# Minibinder design against a Sinorhizobium NUDIX hydrolase domain-containing protein

Target sequence: MSPDAQKVLIYATWRGSLLVFDEPDFPEIELQVPGGTIEPGESPEGAARREFFEETGLTLPDTATQFATRDFRYGKGDREICHRRHYFHVALEGEQRQT

Starting binder: MKFEVEEKKVEEEGGFVFLFMKIRDPGGRIRELEASLPPDSDLPPAVKEFLLAEALQVIREMLEDLAEDAGMSPEEVEALLEELR

Computed backbone of the complex, before any changes:
Amino acid sequence: MSPDAQKVLIYATWRGSLLVFDEPDFPEIELQVPGGTIEPGESPEGAARREFFEETGLTLPDTATQFATRDFRYGKGDREICHRRHYFHVALEGEQRQT
Amino acid sequence: MKFEVEEKKVEEEGGFVFLFMKIRDPGGRIRELEASLPPDSDLPPAVKEFLLAEALQVIREMLEDLAEDAGMSPEEVEALLEELR
């Protein structure tokens, strides 16, 4: 079954802390990580790089790895909605280098 | 309130978190929502802590989408989310 939407999420860590953003206009919504919708014809890796740069100004390092893919399903009207999320992790301090 | 919880389960085992909820909407249709998290062996603790919150946020988004269709109040959405915690 093809998903109705696909998104990427990037869990970027630095010194053990997770890069997150708040939503001050929506107090019930907790902090969020960088991410966004995969565009038609775009790979999950490509989308992760694009969204990470758009939201942080940083280039997603090649060391970033996808550690999970999850489908979330629910029925709406006569349709079954499927949203697919691709989860990436990257340790930003690891970008410095491994001689 | 027209949405009823027919089944729910939240379990932690070996670093996995399993979230499952089965609800009945006002039209009698059963909706199943599920999320699971991978083992935590390769992930920093900050990532693992946030993954549970993210899974709950995804479930919130599903419930809010259904609420627009079926008239569920924000209070009902919060009540259903609290049953998972």

All structures were modelled, and computation, not experiment, decided whether a substitution strengthened binding, weakened it or left it alone.

## Binder strand 3, helix 1 and the connecting loop

Trial 1 paired S36H in strand 3 with L66I in helix 1, and predicted binding stayed about the same. Neither the starting binder nor this variant had a reliable placement on the target, so there were no contacts to compare. The start remained the running best.

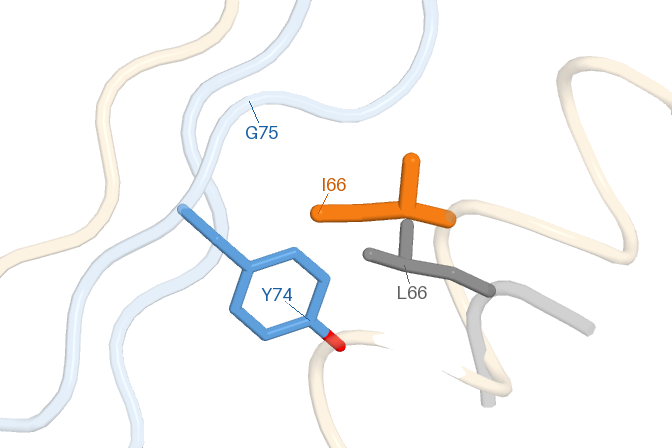
Binder L66I near target Y74 and G75, with the old side chain gray, the new one orange and target residues blue. Throughout, dashed lines are the polar contacts of just the one model drawn; the description keeps to bonds found in a majority of the models.

In trial 2, V47A and R60E, both in helix 1, were expected to make little difference and were dropped. Trimming one side chain and reversing another's charge left the binding mode just as uncertain.

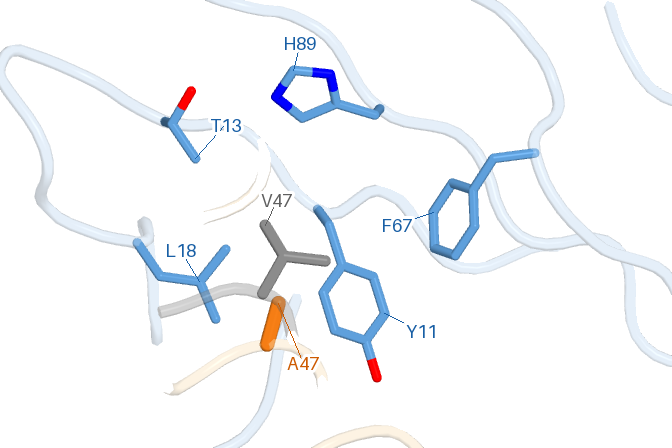
Binder V47A near target Y11, T13, L18, F67 and H89.

The loop substitution P44D, in trial 3, was predicted to diminish binding and was discarded. It exchanged a rigid ring for a negative charge, but with neither version reliably docked, contacts could not explain the decline.

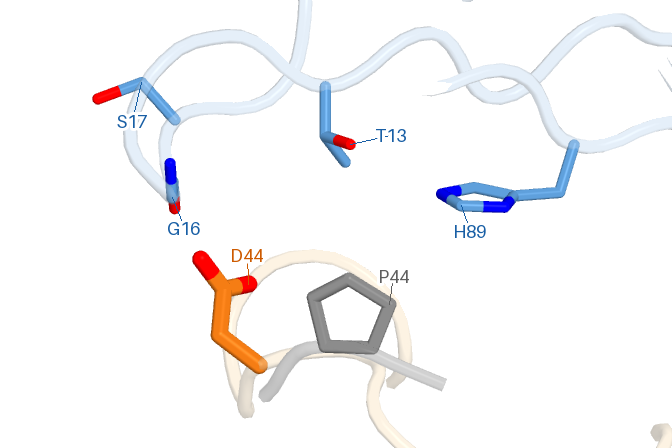
Binder P44D near target T13, G16, S17 and H89.

Trial 4 combined D42S in the loop with Q57N in helix 1, and the pair was expected to help. A credible complex emerged, in which N57 hydrogen-bonded to the backbone of target L31 while S42 made no consistent contact. The shorter amide may have suited that backbone, though removing the charge at position 42 could also have mattered. Both entered the running best.

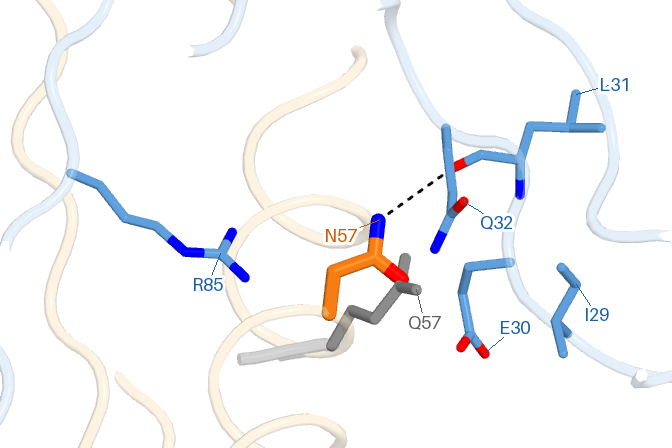
Binder Q57N near target I29, E30, L31, Q32 and R85.

P38E, in strand 3, was predicted to boost binding in trial 5 and was kept. Proline and glutamate each only grazed target R70. Elsewhere, binder L37 gained packing on target Y87 and binder E78 on target E28, while binder D69 left target K76. The benefit may have been indirect, with the loss of proline letting the strand settle differently.

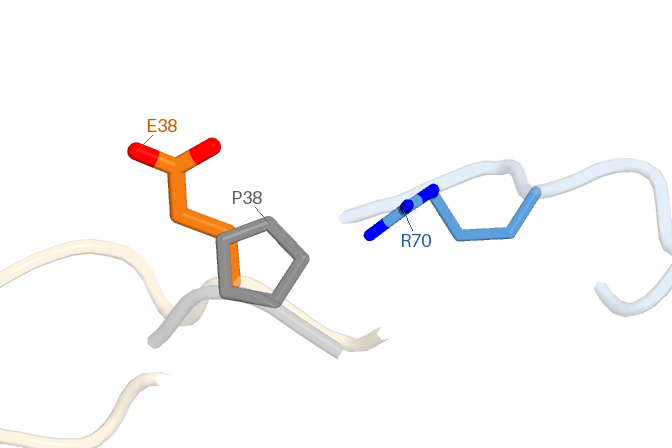
Binder P38E beside target R70.

## Along binder helix 1

Trial 6 introduced L51F, which was expected to help. The leucine had only brushed target Y11, whereas the phenylalanine packed against target F67. A larger, flat ring plausibly filled this aromatic patch better, and F51 joined the running best.

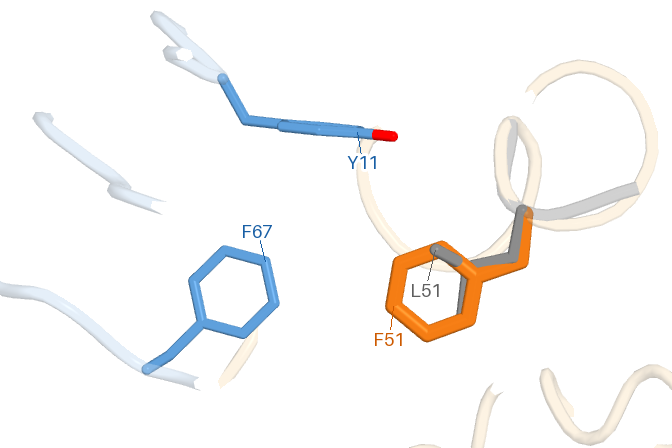
Binder L51F beside target Y11 and F67.

Predicted binding was essentially unchanged by M62Q in trial 7. Methionine had rested on target F72 and Y74, and the more polar glutamine kept only Y74. The contact with F72 therefore seemed dispensable, but the substitution was not adopted here.

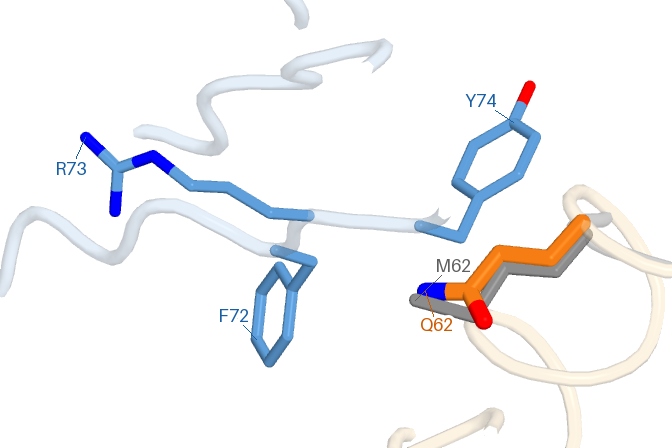
Binder M62Q near target F72, R73 and Y74.

In trial 8, the loop substitution P39A and the helix substitution A53Q were together predicted to boost binding. A39 packed on target F67, where proline had made no lasting contact. Q53 reached target L31, where alanine had only skimmed target E30. Binder F51 also gained target Y11, and binder R60 packed and formed a salt bridge with target E30. In exchange, binder L56 and N57 came off E30, and N57 lost a hydrogen bond to target Q32. Both substitutions were carried forward, though their contributions could not be separated.

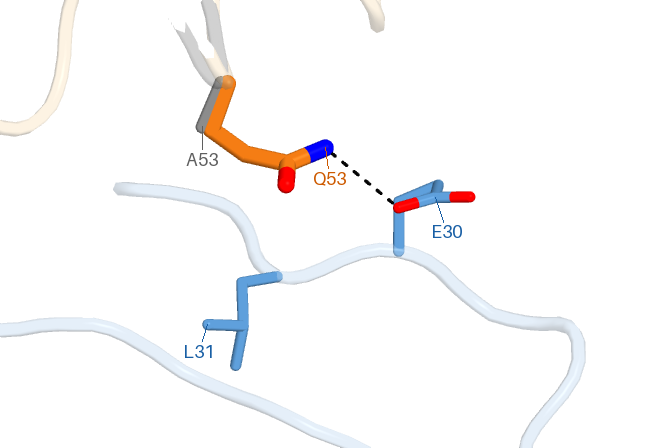
Binder A53Q beside target E30 and L31.

E54S and E61L, tested in trial 9, were expected to hurt severely. Binder E54 had formed a salt bridge with target R85 and had packed and hydrogen-bonded with target Y87. Binder E61 had formed salt bridges with target K7 and R85 and had packed and hydrogen-bonded with target H83. With both replaced, the binder no longer docked convincingly. This basic patch probably needed acidic partners, although the trial could not show which glutamate mattered more. Both glutamates stayed.

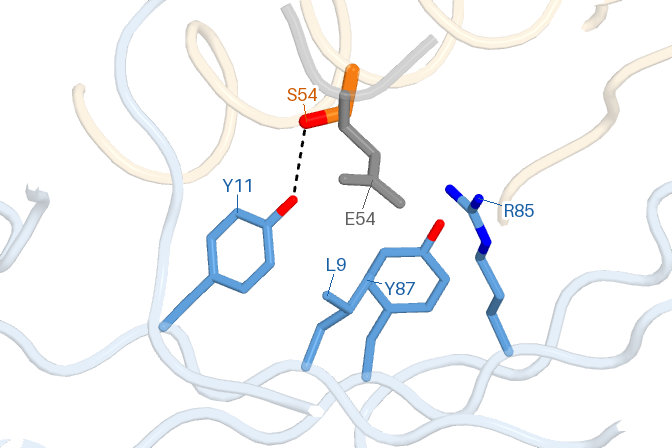
Binder E54S near target L9, Y11, R85 and Y87.

Trial 10 brought M62Q and L66I together, and they were predicted to boost binding. Q62 again kept target Y74 and gave up F72, while I66 lay on target Y74 and K76 just as leucine had. These contacts did not explain the gain. Each substitution had appeared in a neutral trial on an earlier background, so neither could be credited alone. Both went into the running best.

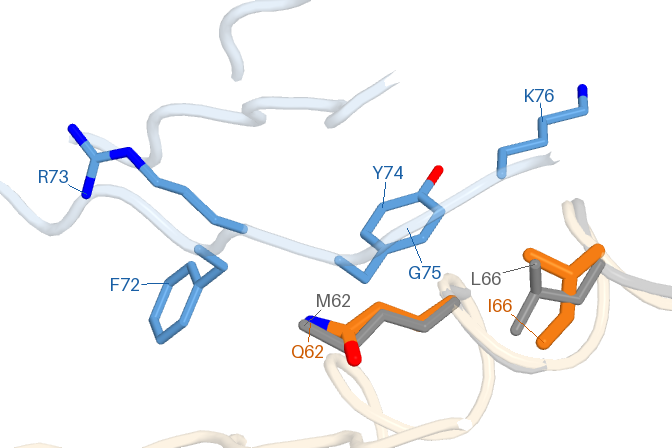
Binder L66I and M62Q near target F72, R73, Y74, G75 and K76.

With V47F in trial 11, binding was predicted to diminish sharply. The phenylalanine kept valine's packing on target Y11 and F67 and added Y87. Other contacts appeared too: binder P44 with target F67, binder E54 with target Y11, and binder E78 with target I29. However, binder L37 lost target Y87, and binder S36 lost its hydrogen bonds to target R70. The bulky ring may have crowded the strand out of place, and V47 was retained.

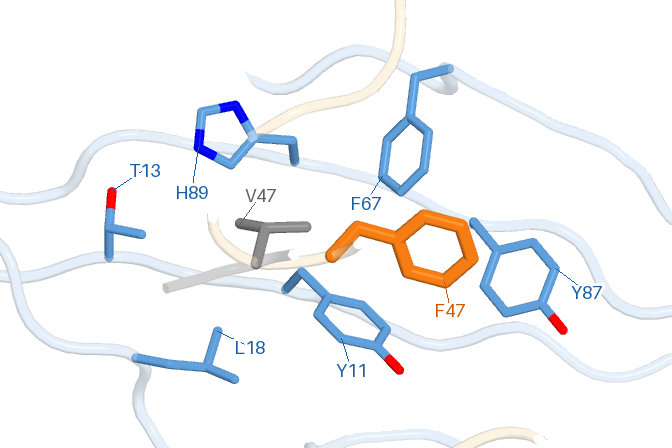
Binder V47F near target Y11, T13, L18, F67, Y87 and H89.

Trial 12 made F51Y and R60K, a pair expected to hurt. Y51 kept target Y11 and F67 and added Y87, but K60 lacked arginine's packing and salt bridge with target E30. Binder L37 shifted from target Y87 to R70 and F72, while binder A39 and L43 lost target F67 and H89, respectively. The added hydroxyl, the lost charge pair or both could have been responsible. Neither substitution was kept.

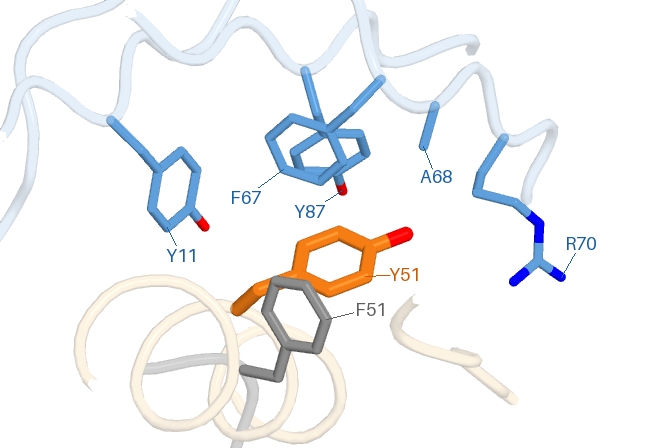
Binder F51Y near target Y11, F67, A68, R70 and Y87.

## The strand and loop contacts

S36I, in trial 13, was predicted to diminish binding greatly and was rejected. Serine had hydrogen-bonded to target R70 through both backbone and side chain, whereas isoleucine merely grazed target R70 and F72. Binder D69 regained target K76, but binder A39 left target F67, binder A46 left target S17, and binder N57 lost its bond to the target L31 backbone. Serine's bonds probably held the strand in position. The neutral trial containing S36H had come before there was a reliable pose to disturb.

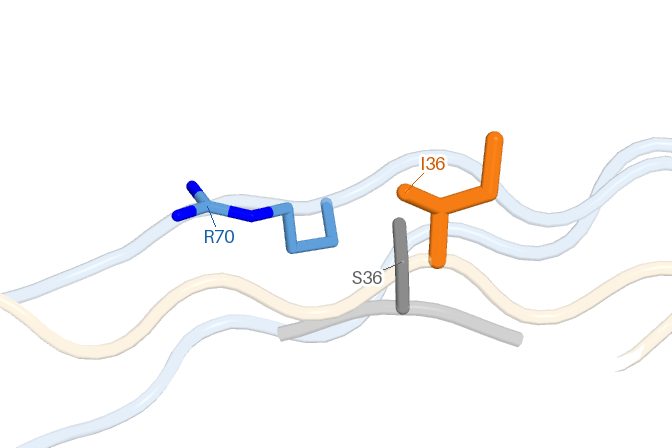
Binder S36I beside target R70.

Trial 14 tested R29K in strand 3, with no appreciable change in predicted binding. Arginine had packed on target G77 and hydrogen-bonded to its backbone, while lysine made only glancing contact. That bond apparently contributed little, and the running best stood.

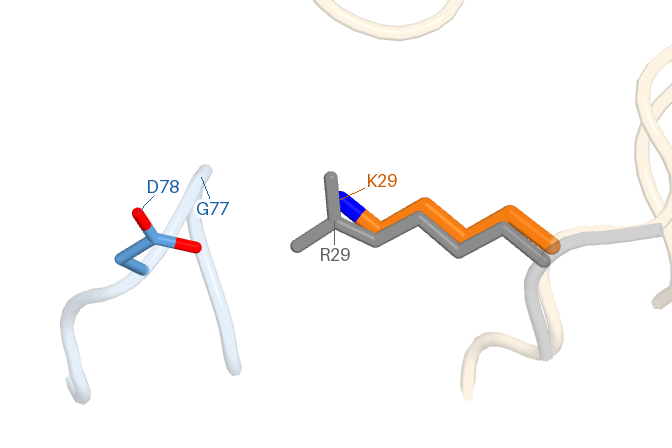
Binder R29K near target G77 and D78.

In trial 15, P44Y was expected to hurt badly and was set aside. Tyrosine packed on target T13 and H89 as proline had, although neighboring binder L43 lost H89. So small a contact change hardly explained the drop. Because P44D had also fared worse, proline may have been needed to shape the loop leading into helix 1.

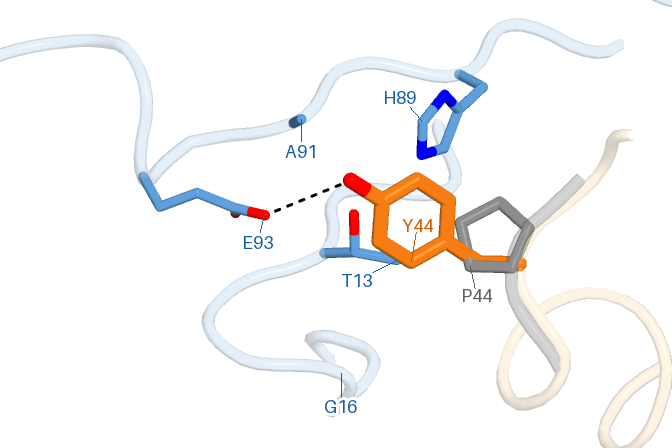
Binder P44Y near target T13, G16, H89, A91 and E93.

R29E, in trial 16, was predicted to leave binding about level and was not adopted. Glutamate made no persistent target contact, and binder D69 replaced binder I66 against target K76. Tolerance of both lysine and a reversed charge suggested that position 29 was peripheral.

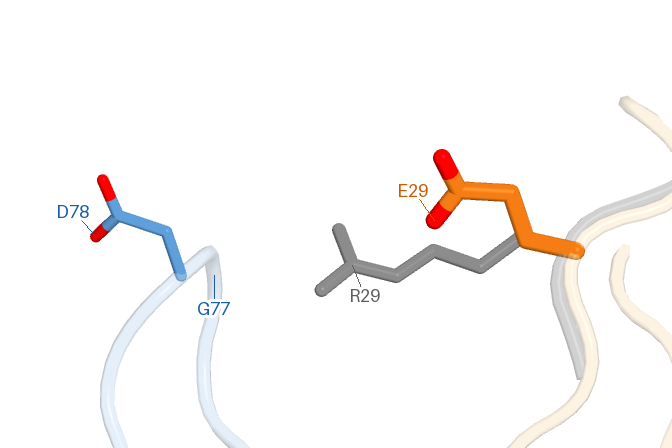
Binder R29E near target G77 and D78.

## The resulting interface

The best design overall came from trial 10 and carried P38E, P39A, D42S, L51F, A53Q, Q57N, M62Q and L66I. It had a confidently modelled interface and was predicted to bind far better than the start.

Final binder: MKFEVEEKKVEEEGGFVFLFMKIRDPGGRIRELEASLEADSSLPPAVKEFFLQEALNVIREQLEDIAEDAGMSPEEVEALLEELR

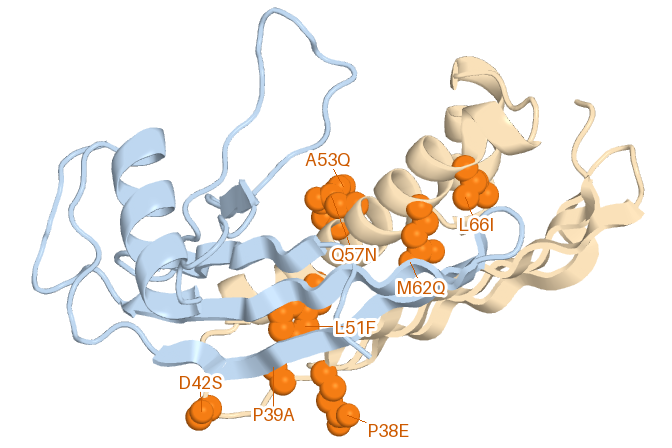
The whole final complex, with the target pale blue, the binder pale orange and side chains that differ from the start as orange spheres.

## What the target favored

The predictions favored fitted hydrophobic packing around target Y11 and F67, with a compact valine at binder position 47 and phenylalanine at 51. Binder F50, never varied, lay across target Y11, L18, V20, L31, Q32 and V33.

Complementary polar groups surrounded this core. Binder E54 and E61, tested only as a pair, supplied acids to the target patch of K7, H83, R85 and Y87. Binder S36 offered a small hydrogen-bonding partner to target R70. In the final model, binder N57 bonded to the target L31 backbone, binder Q53 and R60 engaged target E30, and binder Q62, D65 and I66 covered the area around target Y74 and K76, though none of these was shown to help alone.

The predictions favored keeping proline at binder position 44 and replacing it at 38, while position 29 was permissive. They argued against removing both glutamates at 54 and 61, placing isoleucine at 36, putting aromatic bulk at 44 or 47, or combining F51Y with R60K. Extra contacts were no guarantee of better predicted binding when they came at the cost of existing ones.